Mutational analysis of a minibinder against a Tetranychidae cystatin domain-containing protein

The starting design is a 65-residue, three-helix minibinder that lays its first helix across the target, a cystatin domain-containing protein from spider mites (Tetranychidae). All structures and outcomes here come from modelling, and none has been measured in the laboratory.

Target sequence: MKLILVIAVCLIGASHQFRFGGWQTSDANSETIKDLAQVATEHRNSQINSLYYRTLVEIKSAKQQVVNGMKYELTLVLADTNCAKQDAGAKLCPVGQGAAKEECVYTIWVESTKEEPAVTSSSCTDL

Starting binder sequence: DPTLIASIFLEIVIMYKKYLRENPNDKEARRRLRKYRRRFYRRAFKVLKENPELQEAFIKAEQAA

Modelled complex:
Amino acid sequence: MKLILVIAVCLIGASHQFRFGGWQTSDANSETIKDLAQVATEHRNSQINSLYYRTLVEIKSAKQQVVNGMKYELTLVLADTNCAKQDAGAKLCPVGQGAAKEECVYTIWVESTKEEPAVTSSSCTDL
Amino acid sequence: DPTLIASIFLEIVIMYKKYLRENPNDKEARRRLRKYRRRFYRRAFKVLKENPELQEAFIKAEQAA
């Protein structure tokens, strides 16, 4: 499992034209981006005043920038679910037909000396 | 995920190694590569010490880059 992740990271790095400075487009399908998108999703759920879990349904785009570690800008689509946040299976809850959706732009910083990613900004718009 | 941070620093290391193959005399980039390699290895040994197979895979990937 984790060996596949290590291989995917190496392949992504090898396939991108690297540029120092500025934002660069990242592969939205990479396991790193998926993990960070889930960090953002959990942050969203901690901030919203809803009893129901809001789940990630799409990573529209990802950008990254080497700035004393790595900064990420993720554009995500989240959708309401019918599962309570406290339910054990809430993270696996399917999206119902006609579920309300929102688009969120998240900035996450993995600072070179820190143990965890940090959400530095978020902005969500109803879809 | 305990591998997330190690993976991110590995990606940075790979980016600097690729750049330096094209620009071997860039001293600032070489200094930054040394910095990020130290941070990658610190994470690989600290966070993955209980999973030696995964730790070895990360180290081999860095060496192969």
């Amino acid at each position: 499992m984790k060996l596949i992740l290590v291989i995917a990271v190496c392949l992504i790095g090898a396939s991108h034209q690297f540029r120092f400075g500025g934002w660069q487009t990242s592969d939205a399908n990479s396991e790193t981006i998926k993990d960070l998108a889930q960090v953002a999703t959990e942050h969203r759920n901690s901030q919203i005043n809803s009893l129901y879990y809001r789940t990630l349904v799409e990573i529209k785009s990802a950008k990254q920038q080497v700035v004393n570690g790595m900064k990420y800008e993720l554009t995500l689509v989240l959708a309401d679910t019918n599962c309570a946040k406290q339910d054990a299976g809430a993270k696996l809850c399917p999206v119902g037909q006609g579920a309300a959706k929102e688009e969120c732009v998240y900035t996450i910083w993995v600072e070179s000396t820190k143990e965890e990613p940090a959400v530095t900004s978020s902005s969500c718009t109803d879809l | 995920d305990p591998t997330l941070i190690a993976s991110i620093f590995l990606e940075i290391v790979i980016m600097y190694k690729k750049y330096l193959r094209e620009n071997p005399n860039d001293k600032e980039a070489r200094r930054r590569l040394r910095k990020y390699r130290r941070r990658f290895y610190r994470r690989a040994f600290k966070v993955l010490k209980e999973n030696p197979e995964l730790q070895e895979a990360f180290i081999k990937a860095e060496q192969a880059a």

On binder helix 1, L4, I5, I8 and I12 cover a largely nonpolar target surface formed by helical T32 and L36, strand residues V66, M70, Y72 and V110, and loop residue P117. Binder Y16 and Y19 meet target F20, while helix 2 reaches the target loops around G69 and E115. Mutations name binder residues, and each round is compared with the baseline, the best design so far.

Round 1. L4K + L54E replaces a leucine lying against target T32, D35 and L36, and a helix 3 leucine with no stable target contact. The variant's predicted affinity for the target decreases. K4 forms a salt bridge with D35 but leaves T32 and L36, and E54 contacts nothing. The ion pair may not repay the lost packing, although L54E could also contribute.

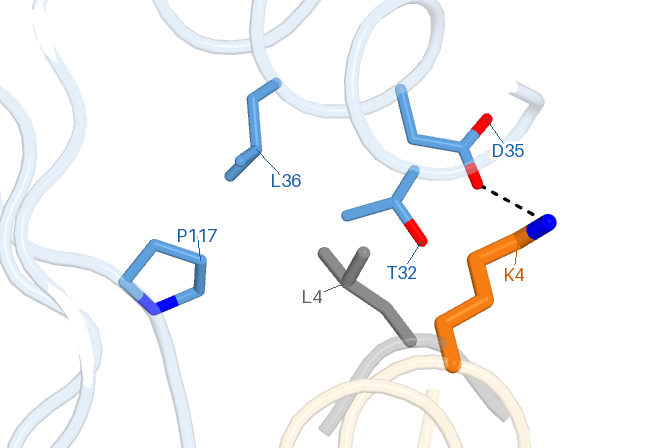
L4K beside target T32, D35, L36 and P117, with the old side chain gray, the new one orange and target residues blue. These views use one predicted model apiece and draw its polar contacts as dashes; the discussion ignores those that don't recur across predictions.

Round 2. L4Y + A61P alters the same leucine and a helix 3 alanine that does not engage the target. For this variant, the modelled affinity declines. The binder shifts, and Y4 touches target D35, L36 and P117 but, like K4, misses T32. The ring may be too bulky here, or proline may disturb helix 3.

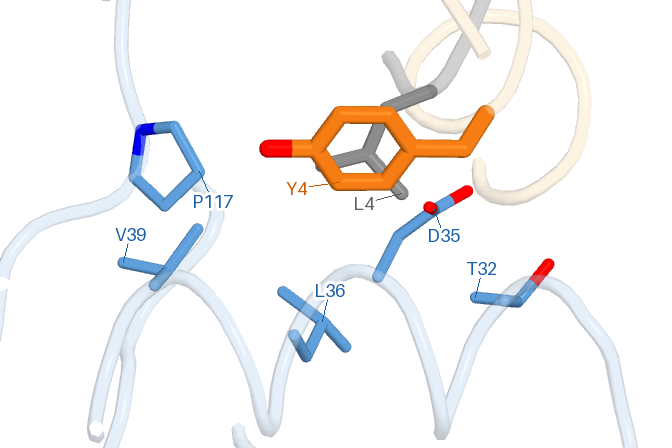
L4Y with target T32, D35, L36, V39 and P117.

Round 3. E11A + I14Q changes two helix 1 residues: E11 hydrogen-bonds to target Q64, and I14 rests on target C10. The pair is predicted to leave the binder binding far less tightly. No reliable bound arrangement emerges. Alanine cannot make the hydrogen bond and glutamine is more polar than isoleucine, so either could be responsible.

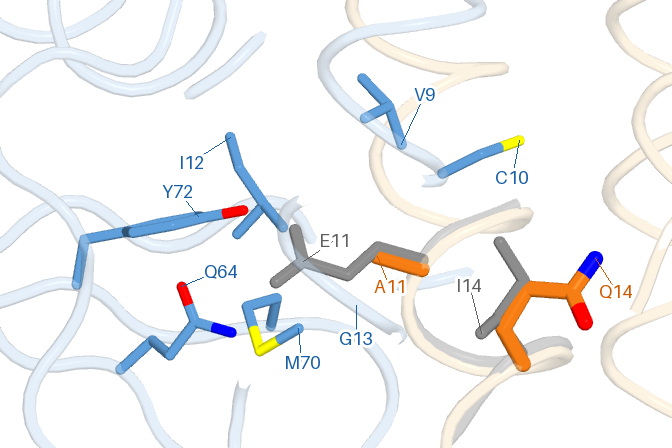
E11A + I14Q overlaid on the baseline pose, near target C10, Q64, M70 and Y72.

Round 4. Y19R replaces the helix 1 tyrosine that leans on target F20. The variant's computed affinity falls sharply. Its placement on the target becomes uncertain, suggesting that a flexible, charged side chain substitutes poorly for an aromatic ring beside F20.

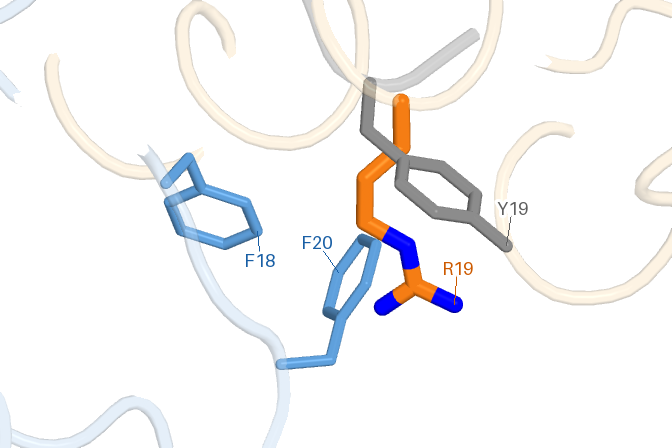
Y19R overlaid on the baseline pose, near target F18 and F20.

Round 5. R43E reverses the charge of a helix 2 arginine that pairs with target E115 and hydrogen-bonds to the backbone of target K114. For this variant, predicted affinity declines steeply, and no dependable complex is obtained. Glutamate would likely repel E115, and it cannot donate the hydrogen bond.

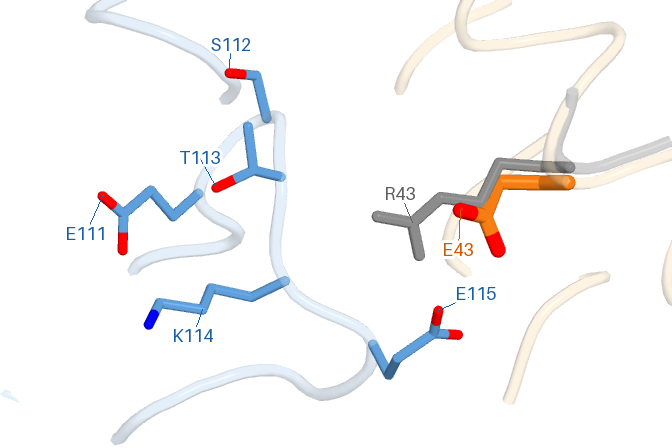
R43E overlaid on the baseline pose, beside target E111 through E115.

Round 6. E11T changes only the glutamate bonded to target Q64. The mutation is expected to leave binding much weaker. The model cannot place the binder with confidence. Threonine, like alanine in round 3, is short, so this position may need a polar group with longer reach.

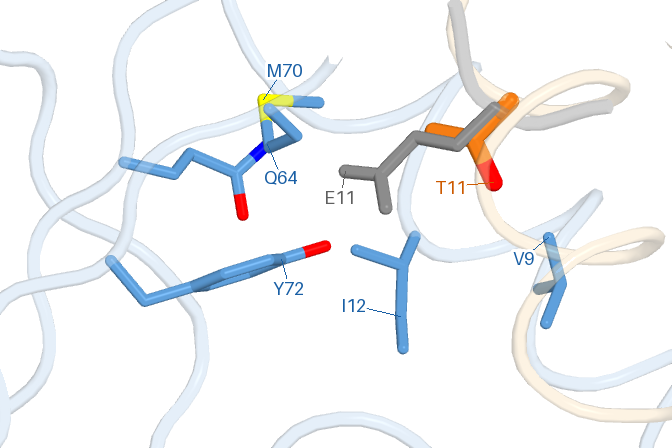
E11T overlaid on the baseline pose, near target Q64, M70 and Y72.

Round 7. I5Q + F9Y alters helix 1 where I5 packs against target V110 and P117, and F9 against target S112. The variant's predicted affinity drops greatly, with no trustworthy binding geometry. Both mutations add polar groups that may be costly to bury, but their effects cannot be separated.

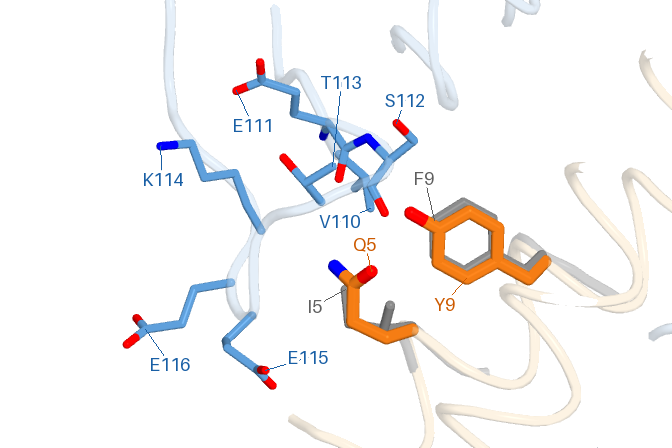
I5Q + F9Y overlaid on the baseline pose, beside target V110 through E116.

Round 8. S7R lengthens a helix 1 serine that only grazes target T32. For this variant, the modelled affinity improves, and it becomes the baseline. R7 lies against target E31, forms salt bridges with E31 and D35, and hydrogen-bonds to T32. A long cationic side chain plausibly suits this acidic helix face. Meanwhile, binder E11 exchanges its hydrogen bond to Q64 for one to T32, and binder I8 leaves target M70.

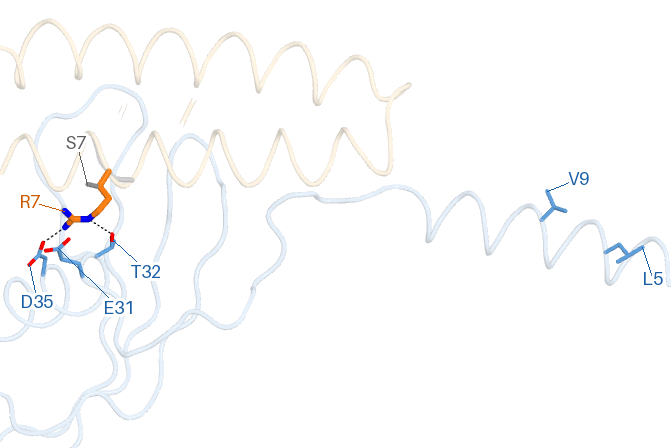
S7R with target E31, T32 and D35.

Round 9. I8L + K35H changes an isoleucine seated on target T32, Y72 and V110, and a helix 2 lysine that brushes target N68 and S112. The pair is predicted to leave binding far weaker. L8 keeps those partners and adds target L36, while H35 only skims S112. However, binder L4 loses T32 and binder I5 loses V110. Leucine's different branching may unsettle its neighbors, though K35H is not excluded.

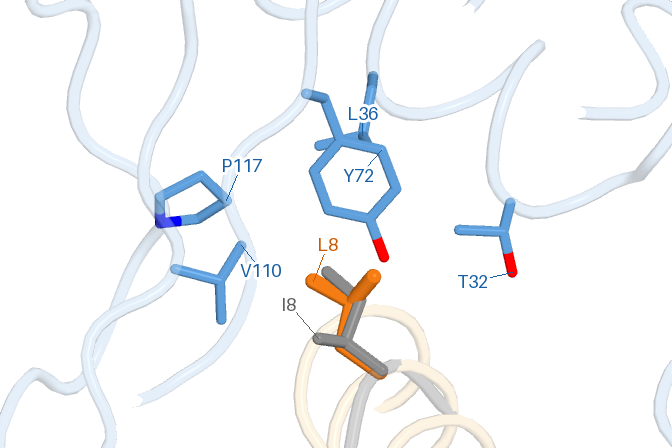
I8L with target T32, L36, Y72, V110 and P117, the old binder overlaid on the new pose.

Round 10. K18Q neutralizes a helix 1 lysine that has no lasting target contact in this baseline. The variant's predicted affinity is roughly maintained, and the baseline stands. Q18 also makes no contact, which may explain the indifference, although binder M15 loses target F20 and binder Y36 loses target G69.

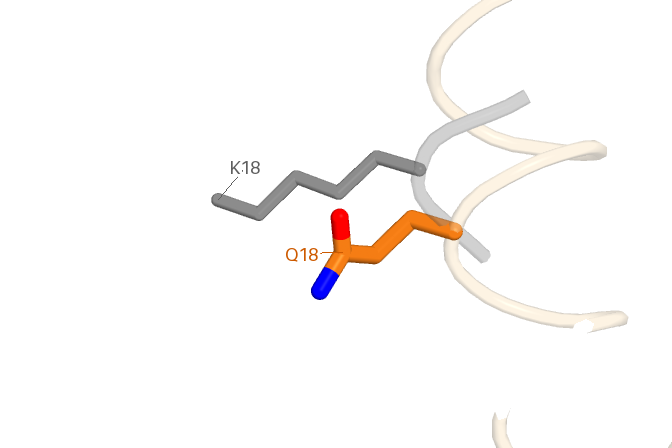
K18Q, with no target residue close enough to draw.

Round 11. K35R replaces the lysine at the fringe of target N68 and S112. For this variant, computed affinity holds about steady, and the mutation is not retained. R35 keeps the charge without engaging the target, consistent with a peripheral position.

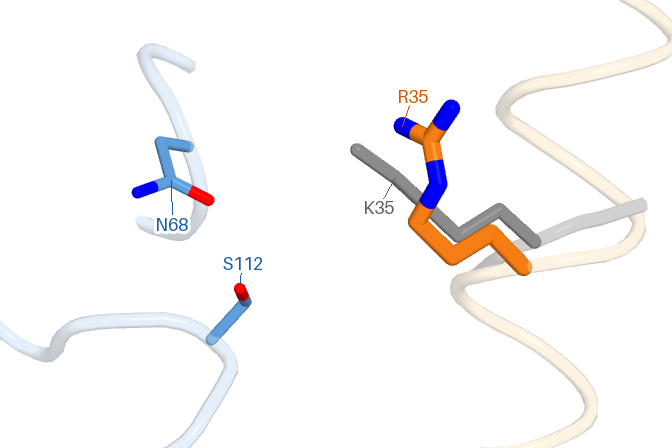
K35R with target N68 and S112.

Round 12. Y16F + R39H alters a tyrosine lying on target F20 and a helix 2 arginine that touches and hydrogen-bonds to target S112. The pair is predicted to leave binding tighter, and both mutations join the baseline. F16 stays on F20, and H39 touches S112 without the hydrogen bond. Binder R42 now bonds to the S112 backbone and pairs with target E115, while binder F9 gains the packing on target G69 that binder Y36 loses. The smaller histidine may make room for R42, but neither mutation is tested alone.

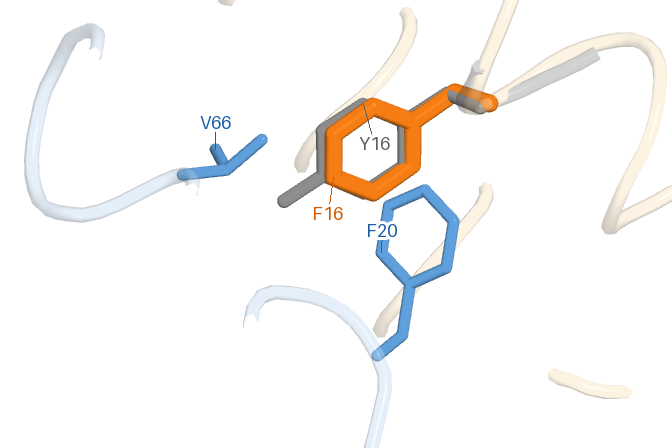
Y16F with target F20 and V66.

Round 13. I14L + Y19R changes an isoleucine now without stable target contact and the tyrosine on target F20. The variant's modelled affinity decreases. Neither new residue engages the target, binder F16 moves from F20 to target V66, and binder R42 loses its salt bridge. Together with round 4, this suggests that F20 favors an aromatic partner at position 19.

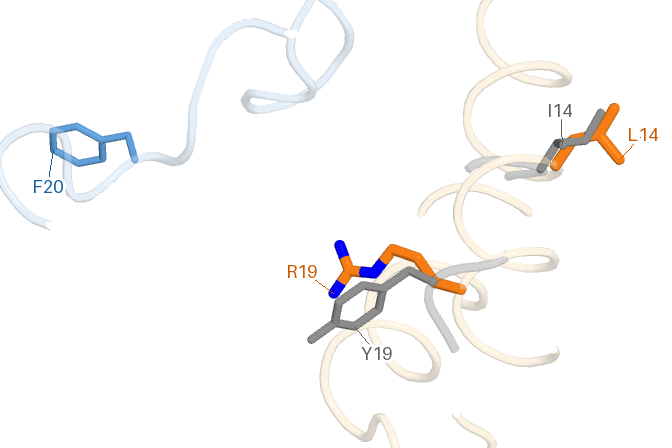
I14L + Y19R with target F20.

Round 14. K18Q is applied to the updated baseline, where the lysine still lacks a lasting contact. For this variant, predicted affinity declines. Q18 remains unengaged, but binder R7 loses its packing and salt bridge with target E31. The contacts do not explain this distant effect or the difference from round 10.

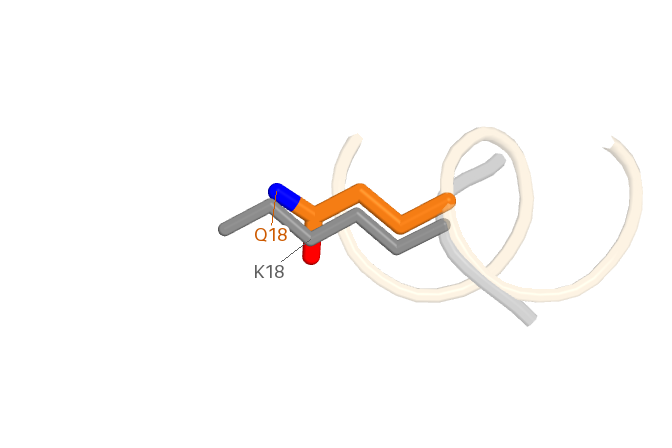
K18Q, again with no target residue within drawing range.

Round 15. F9Q + R32I replaces the ring against target G69 and S112 and a helix 2 arginine marginally touching target F20 and V66. The pair is expected to leave binding much weaker. Q9 scarcely reaches S112, I32 makes no stable contact, and the binder shifts, with R7 leaving target E31 and E11 reverting from target T32 to Q64. Losing the ring may unseat helix 1, although R32I could contribute.

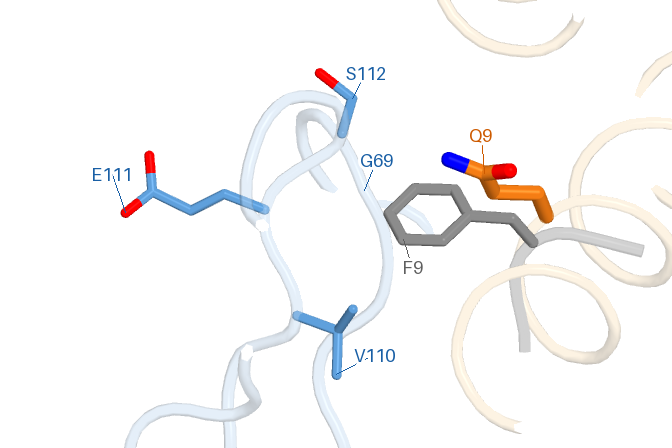
F9Q with target G69, V110, E111 and S112.

Round 16. A61V enlarges the helix 3 alanine, which has no steady target partner. The variant's predicted affinity decreases. V61 is equally unengaged, and binder Y36 regains packing on target G69, so the contacts offer no explanation. Valine, like proline in round 2, suits helices less well than alanine.

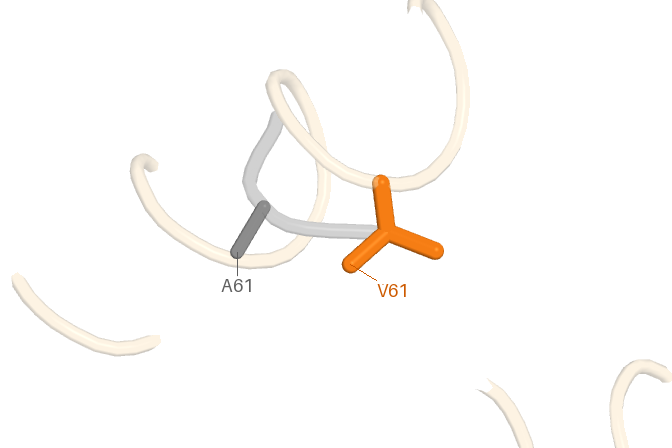
A61V, with no target residue near enough to draw.

The best design is that of round 12, carrying S7R + Y16F + R39H. It has a confidently modelled interface and is predicted to bind far more tightly than the starting design.

Final binder sequence: DPTLIARIFLEIVIMFKKYLRENPNDKEARRRLRKYRRHFYRRAFKVLKENPELQEAFIKAEQAA

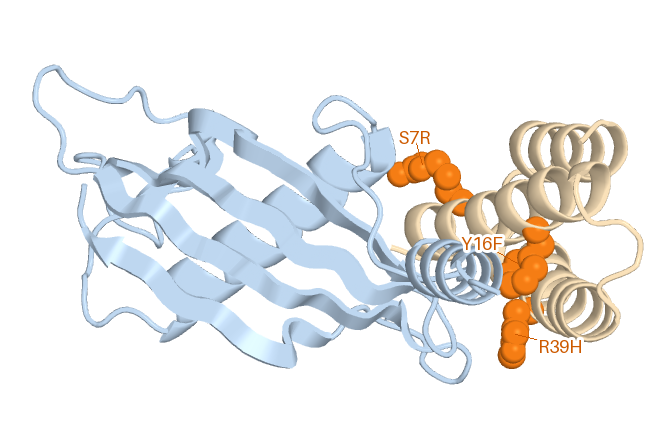
The final complex, with the target pale blue, the binder pale orange and the mutated side chains as orange spheres.

The predictions favor a nonpolar helix 1 face, with binder L4, I5, I8, F9 and I12 covering the target surface around T32, G69, M70, Y72, V110 and P117, and aromatic rings at binder positions 16 and 19 against target F20. Around this face, they favor arginine at binder position 7 for target E31 and D35, a long polar residue such as glutamate at 11, and arginines at 42 and 43 for target E115 and the adjoining backbone. Histidine at binder position 39 is favored in combination with F16. They disfavor an acidic residue at 43, short side chains at 11 and arginine at 19. Less certainly, because those mutations come in pairs, they also disfavor reshaping the nonpolar face or making it more polar. Even binder positions without target contact, such as 18 and 61, cannot be assumed free to vary.